Side-chain edits in a designed minibinder

The target is the UDP N-acetylglucosamine O-acyltransferase C-terminal domain-containing protein from a Gammaproteobacteria bacterium.

Target sequence: MAHDCVLGDDVVMANFASLAGHVRVGSHVTMAGFSGAHQFCRIGDYGFVGIYAGITRDVPPYVLVAGQPPRPRGVNVIGLRRHGFTPPQRANIERAYRTLYRKELSRAEATEIIAEAAREQPELTPMTEFLAESGRGLLR

Starting binder: SIRVFEVTRGNYTIEVIEEELENGTVIYLFTYEDYVFGYPNKNGKDLPPVLDKILDEVVEYLEDN

Predicted complex (target, then binder):
């Protein structure tokens, strides 16, 4: 782990998973074997970086990225279920994911929609807070 | 250690990557076509009945989506 990284609670770092400098890792993040994060990347709460995936952009909360090159594969609904997120909560999170990645909206437009939904769906607040801060840009 | 195997459940053949860490945690990754799911099990490998239940949950998701 390089200098100046910040890790949340309950982070799982597998063998040979590595963080470059100034990486921020949320709570309940999994970095699978041989995965990596480039300098200044952020990985949001409940994010999952798959085996051999090297990210150079930010991973929003709840999102699983996998492959070479890594791409967002969706919300990690199995992981969320294991963390006690209810079916409505998981559905709300998946709708937010689609707003961010599937609607051909700008980040600003998607953020506004997700923030409005978060007023009644507090499980979206980690995503709105993540999107409000600057970083390396979103992994797409 | 890393194991890669497949499990067929109904009409779905799901690739499973099982990654065992030094602290006993096991990370599972389930892949079917473009769908990927994962979780760490801090209690070690899932016993067959537990893994079967999780695979049923994956299949349920695939059938609904």
């Amino acid at each position: 782990m390089a200098h100046d990284c910040v890790l949340g609670d309950d982070v799982v770092m597998a063998n040979f998973a590595s963080l470059a400098g100034h990486v921020r890792v949320g709570s309940h993040v999994t970095m699978a074997g041989f995965s990596g994060a480039h300098q200044f990347c952020r990985i949001g709460d409940y994010g999952f970086v798959g085996i051999y995936a090297g990210i150079t952009r930010d991973v929003p909360p709840y999102v699983l990225v996998a492959g070479q090159p890594p791409r967002p594969r969706g919300v990690n609904v199995i992981g969320l279920r294991r963390h006690g997120f209810t079916p409505p909560q998981r559905a709300n999170i998946e709708r937010a994911y689609r707003t961010l990645y599937r609607k051909e909206l700008s980040r600003a437009e998607a953020t506004e929609i997700i923030a409005e939904a978060a007023r009644e769906q507090p499980e979206l607040t980690p995503m709105t807070e993540f999107l409000a801060e600057s970083g390396r840009g979103l992994l797409r | 250690s890393i194991r890669v195997f497949e499990v067929t459940r109904g009409n779905y053949t799901i690739e499973v990557i099982e990654e065992e860490l030094e602290n006993g945690t096991v990370i599972y990754l389930f892949t079917y076509e473009d769908y990927v799911f994962g979780y760490p099990n801090k209690n070690g490998k899932d016993l067959p009945p537990v893994l079967d239940k999780i695979l049923d949950e994956v299949v349920e998701y695939l059938e609904d989506n």

Nothing was tested at the bench, so all structures and effects on binding are model predictions.

The first trial, E6T, brought no real departure in predicted affinity from the starting design, which remained the baseline. Position 6 lies in the binder's first strand, where neither glutamate nor threonine made steady contact with the target.

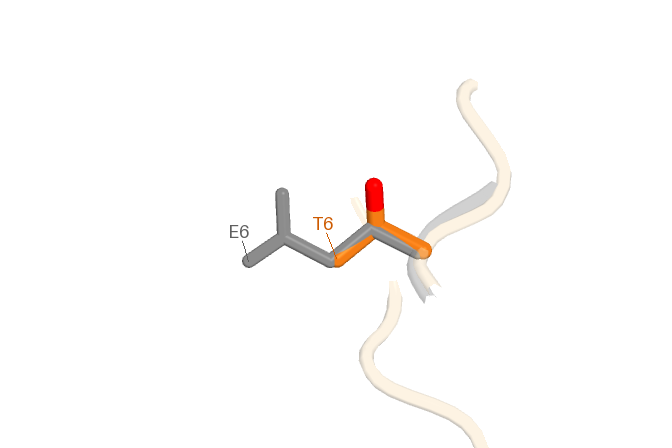
The binder's E6T site has no target residue close enough to draw; close-ups show old side chains in gray, new ones in orange and target residues in blue. These views use one predicted model apiece and draw its polar contacts as dashes; the text counts only contacts that most of the models share.

Together, L21G, I27F and Y61A left the binder's modelled hold far looser and were discarded. Leu21 in the second strand had touched the target's Ala14, and Ile27 in the third had rested against its Val12, Thr30 and Phe48. Tyr61, on the binder's helix, had lain against the target's Val77 and Glu94, hydrogen bonding to the latter. The variant could not be placed reliably, perhaps because two side chains were stripped away while a third grew bulkier.

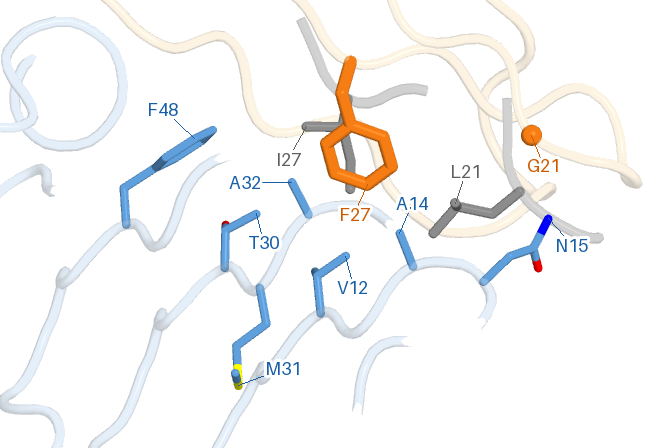
I27F and L21G are shown with target residues including Val12, Ala14, Thr30 and Phe48.

According to the model, E19D, F37M and I54V greatly decreased binding, so the baseline stood. Asp19 kept the hydrogen bond to the target's Gly33 backbone, and helical position 54 still only grazed the target. In the fourth strand, Met37 met the target's Val77 and Ile78 as phenylalanine had. Some packing appeared elsewhere, but a backbone hydrogen bond to the target's Asn76, a salt bridge to its Arg81 and a contact with its Ile78 vanished. A flexible chain may have supported this region less well than a rigid ring.

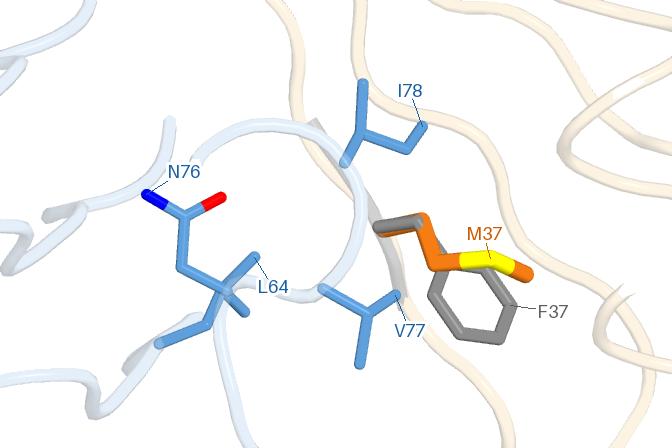
F37M is shown with the target's Leu64, Asn76, Val77 and Ile78.

With Y61R alone, the binder was predicted to be a looser partner, and the edit was dropped. Arginine formed a salt bridge with the target's Glu94 but gave up the ring's packing against Val77 and Glu94, and the binder's Val58 lost touch with the target's Ile78. Charge pairing apparently could not replace the aromatic surface.

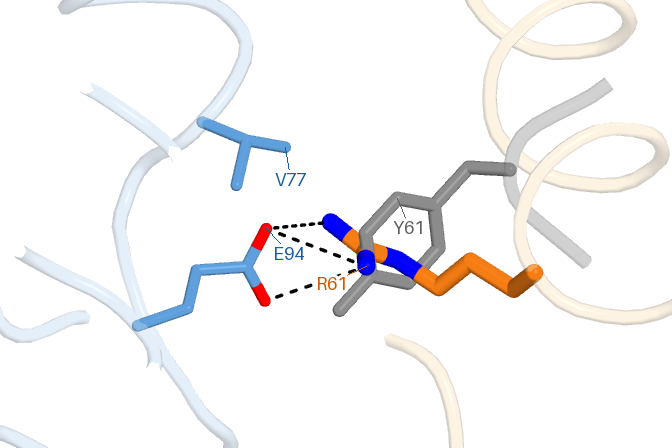
Y61R is shown with the target's Val77 and Glu94.

Predicted affinity for F37L, E57D and Y61W showed a steep decline from the baseline, and the set was rejected. Leu37 and Trp61 kept their predecessors' partners. On the helix, Asp57 retained a salt bridge to the target's Arg81 but not to Arg82, and the backbone bond to the target's Asn76 disappeared. These modest changes did not identify which edit was responsible.

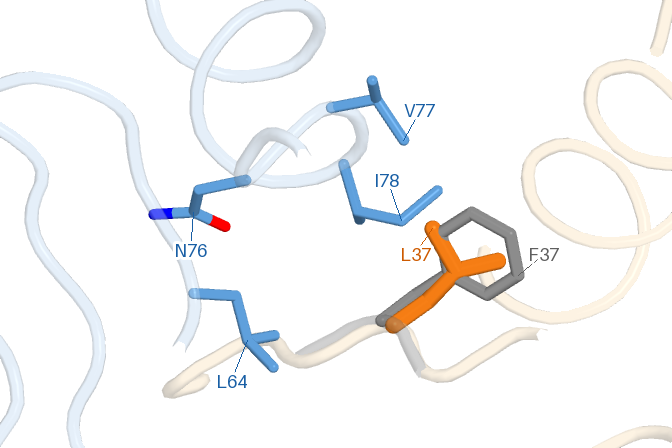
F37L is shown with the target's Leu64, Asn76, Val77 and Ile78.

S1M, Y28W and E57D left the computed hold tighter, and this design became the baseline. Position 1 still had no steady contact, and Trp28, like tyrosine, only brushed the target's Phe48. This time Asp57 bridged to both of the target's Arg81 and Arg82, while the binder's Glu19 gained packing against the target's Ala32 and Ile51. No edit could be credited alone, but the shorter acid could evidently reach both arginines.

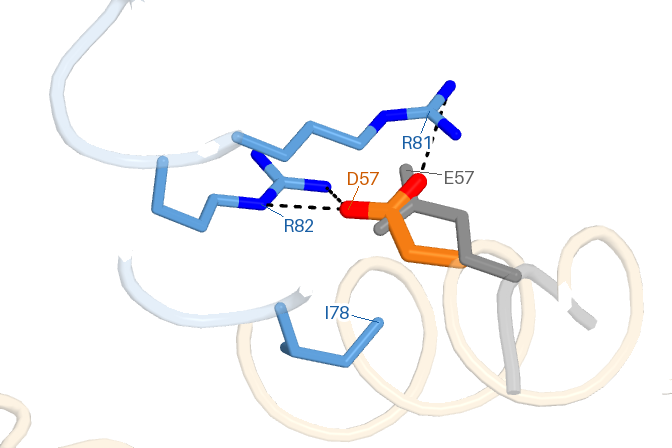
E57D is shown with the target's Ile78, Arg81 and Arg82.

In the model, I27A, D57E and Y61L sharply decreased binding and were set aside. No dependable bound structure emerged. Glu57 merely restored the starting residue, so the likelier causes were the loss of Ile27's bulk against the target's Val12, Thr30 and Phe48, and the loss of Tyr61's ring and hydroxyl.

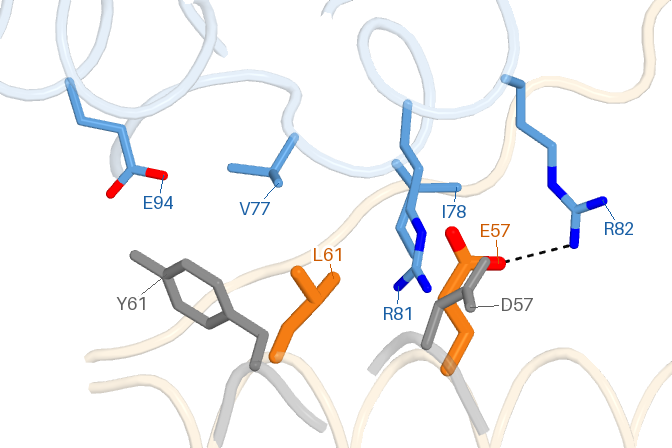
D57E and Y61L are shown with the target's Val77, Ile78, Arg81, Arg82 and Glu94.

Given I54V alone, the binder was expected to be an essentially unchanged partner, and isoleucine stayed. Both side chains rested against the target's Arg82, so the extra carbon seemed dispensable. This also made I54V an unlikely cause of the third trial's decline.

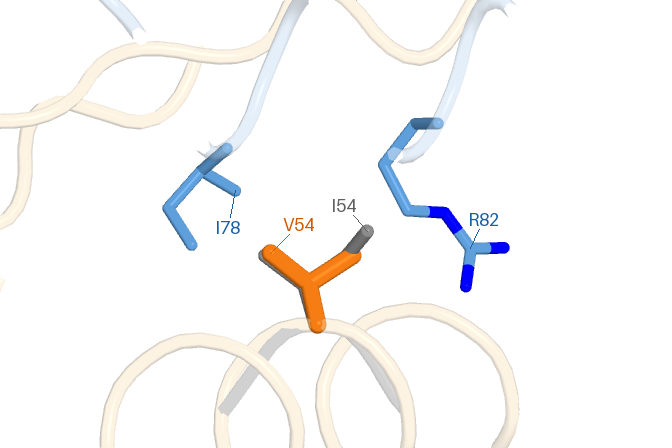
I54V is shown with the target's Ile78 and Arg82.

For L29E and P40T, predicted affinity improved on the baseline, and both were carried forward. In the third strand, position 29 traded packing against the target's Phe48 for a hydrogen bond to its Ile51 backbone. In the fourth, Thr40 kept proline's contact with the target's Val12 and added a hydrogen bond to its Thr30. The binder's Tyr39 and Ile54 also reached the target's Ile78, although Glu19 and Ile27 lost some packing. Well-placed polar groups plausibly helped, but the two edits were not separated.

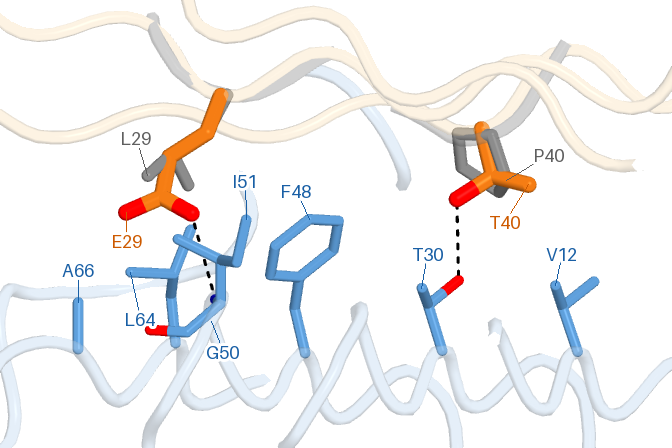
L29E and P40T are shown with target residues including Val12, Thr30, Phe48 and Ile51.

E20D, L21F and F37Y left the modelled hold much looser, and none was kept. Position 20 lost a glancing contact with the target's Asn15, which Phe21 now touched along with Ala14. Tyr37 still met the target's Val77 and Ile78, but the binder's Tyr39 and Ile54 lost their contact with Ile78. The added hydroxyl may have fitted poorly in this nonpolar patch, though it was not tested alone.

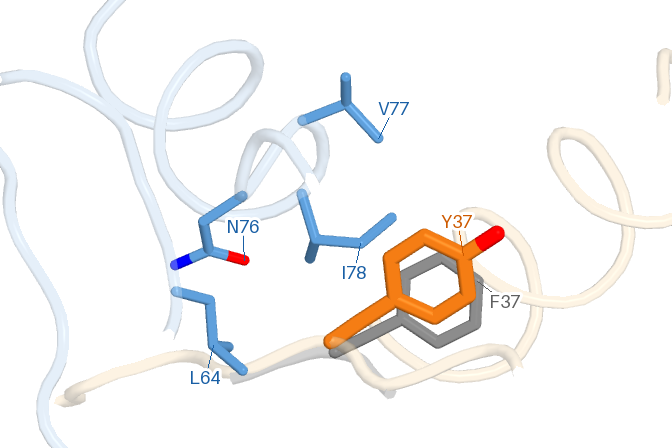
F37Y is shown with the target's Leu64, Asn76, Val77 and Ile78.

According to the model, F37H by itself greatly decreased binding, so phenylalanine remained. Histidine touched the target's Asn76, Val77 and Ile78 and hydrogen bonded to Asn76 and the Ile78 backbone, yet the binder's Tyr39 and Ile54 again lost Ile78. Burying a polar ring means stripping away its water, a cost the new bonds may not have repaid. Along with the methionine, leucine and tyrosine variants, this suggested a need for both the shape and the hydrophobicity of phenylalanine.

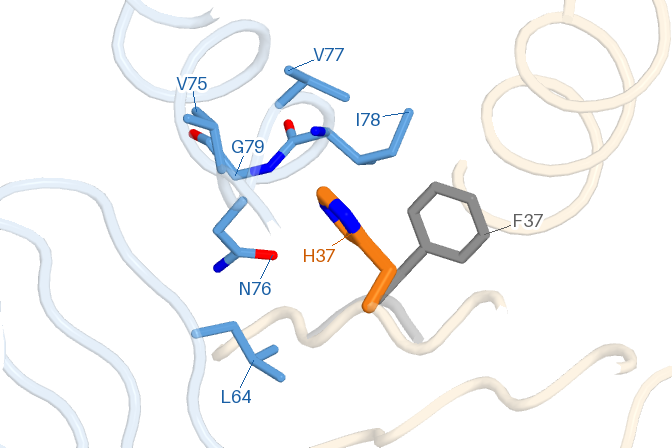
F37H is shown with target residues including Asn76, Val77 and Ile78.

With E19H and Y39R, the binder was predicted to be a far looser partner, and both edits were dropped. The model found no reliable placement. Glu19 had accepted a hydrogen bond from the target's Gly33 backbone, and Tyr39 had lain against its Ile78 and Arg82. Losing the carboxylate or setting one arginine beside another could each have contributed.

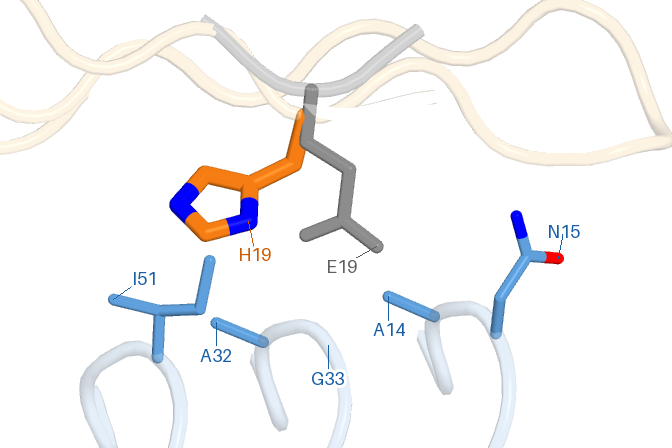
E19H, laid onto the earlier design's pose, is shown with target residues including Ala32, Gly33 and Ile51.

For E29D and F37G, predicted affinity fell far below the baseline, which was retained. The binding position was again uncertain. Aspartate might have been too short to reach the target's Ile51 backbone, while glycine left no side chain to cover its Val77 and Ile78.

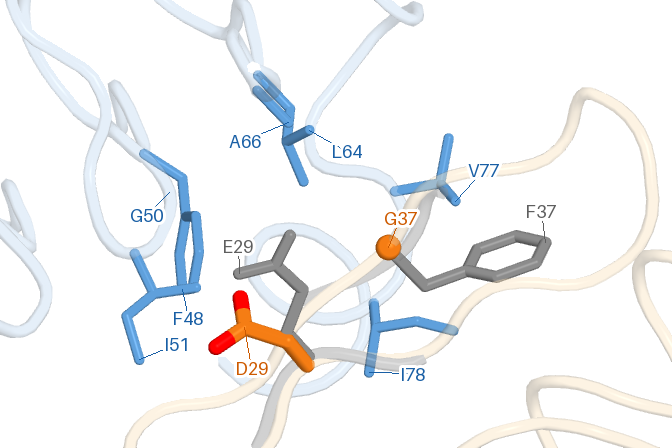
E29D and F37G, laid onto the earlier design's pose, are shown with target residues including Ile51, Val77 and Ile78.

K53E left the computed hold tighter and entered the baseline. Both lysine and glutamate at this helical position only skirted the target's Arg82, with no salt bridge, although the binder's loop residue Pro49 now settled against that arginine. Replacing a positive charge with a negative one near the target's Arg81 and Arg82 probably helped, since electrostatic forces act beyond direct contact.

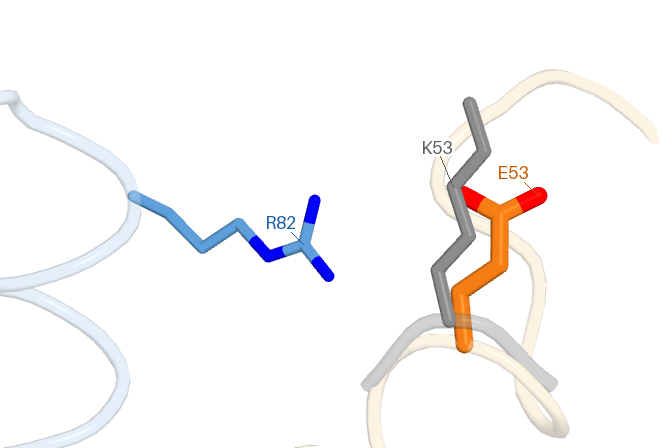
K53E is shown with the target's Arg82.

In the model, E19D and E60K left binding essentially unaffected, and the baseline stayed. Asp19 lost the hydrogen bond to the target's Gly33, and Lys60 on the helix lost the salt bridge to its Arg81. The only gain was the binder's Glu29 touching the target's Gly50. The contacts did not explain this tolerance, but neither lost bond appeared essential.

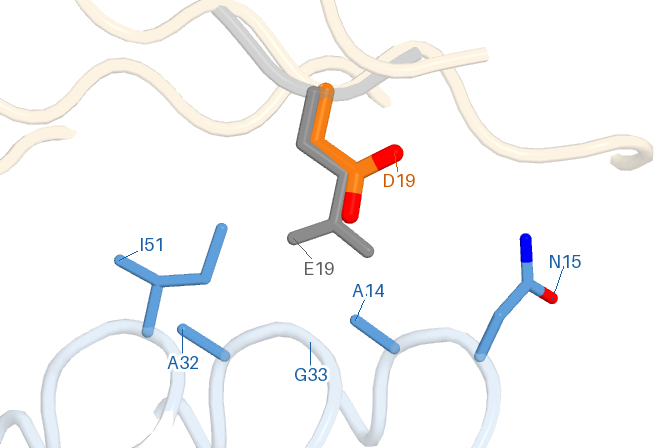
E19D is shown with target residues including Ala14 and Gly33.

With Y39S, P49D and Y61H, the binder was expected to be a much looser partner, and the set was discarded. Ser39 still touched the target's Ile78 but swapped packing on Arg82 for a hydrogen bond. Asp49 made no steady contact, and His61 only grazed the target's Glu94, leaving its Val77. The binder's Glu53 gained a salt bridge to the target's Arg82, which apparently could not offset so much lost packing.

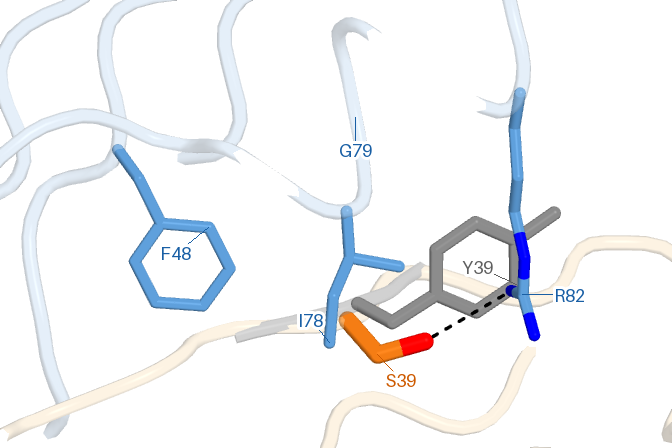
Y39S is shown with the target's Phe48, Ile78, Gly79 and Arg82.

The best design carried S1M, Y28W, L29E, P40T, K53E and E57D. It was predicted to bind far better than the start, with a confidently modelled interface.

Final binder: MIRVFEVTRGNYTIEVIEEELENGTVIWEFTYEDYVFGYTNKNGKDLPPVLDEILDDVVEYLEDN

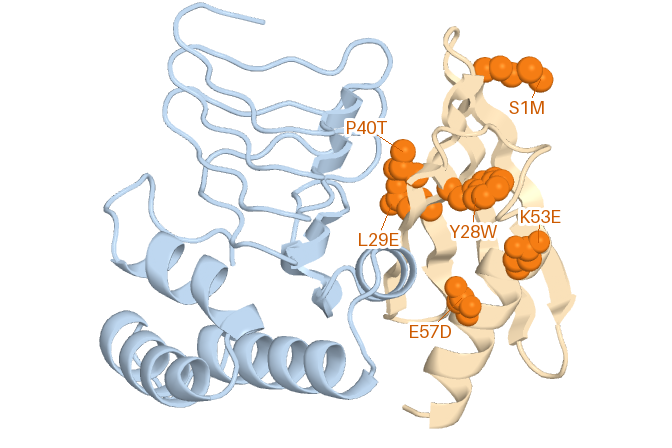
The final complex is shown with the target in pale blue, the binder in pale orange and side chains that differ from the start as orange spheres.

Overall, the predictions favored covering the target's Val77 and Ile78 with the binder's Phe37, flanked by Tyr61, which also hydrogen bonded to the target's Glu94. These two positions had the most direct support from single edits. The binder's Tyr39 on the target's Ile78 and Arg82, and its Ile27 on the target's Thr30 and Phe48, also seemed worth preserving, though they were changed only in combinations.

Around that packing, the predictions favored binder acids at 53 and 57 near the target's arginines, and the pairing of Glu29 and Thr40 to hydrogen bond with the target's Ile51 backbone and Thr30. Binder positions 6, 54 and 60 tolerated the edits tried. The predictions weighed against replacing Phe37, even with a similar residue, and against trading aromatic packing for extra polar bonds.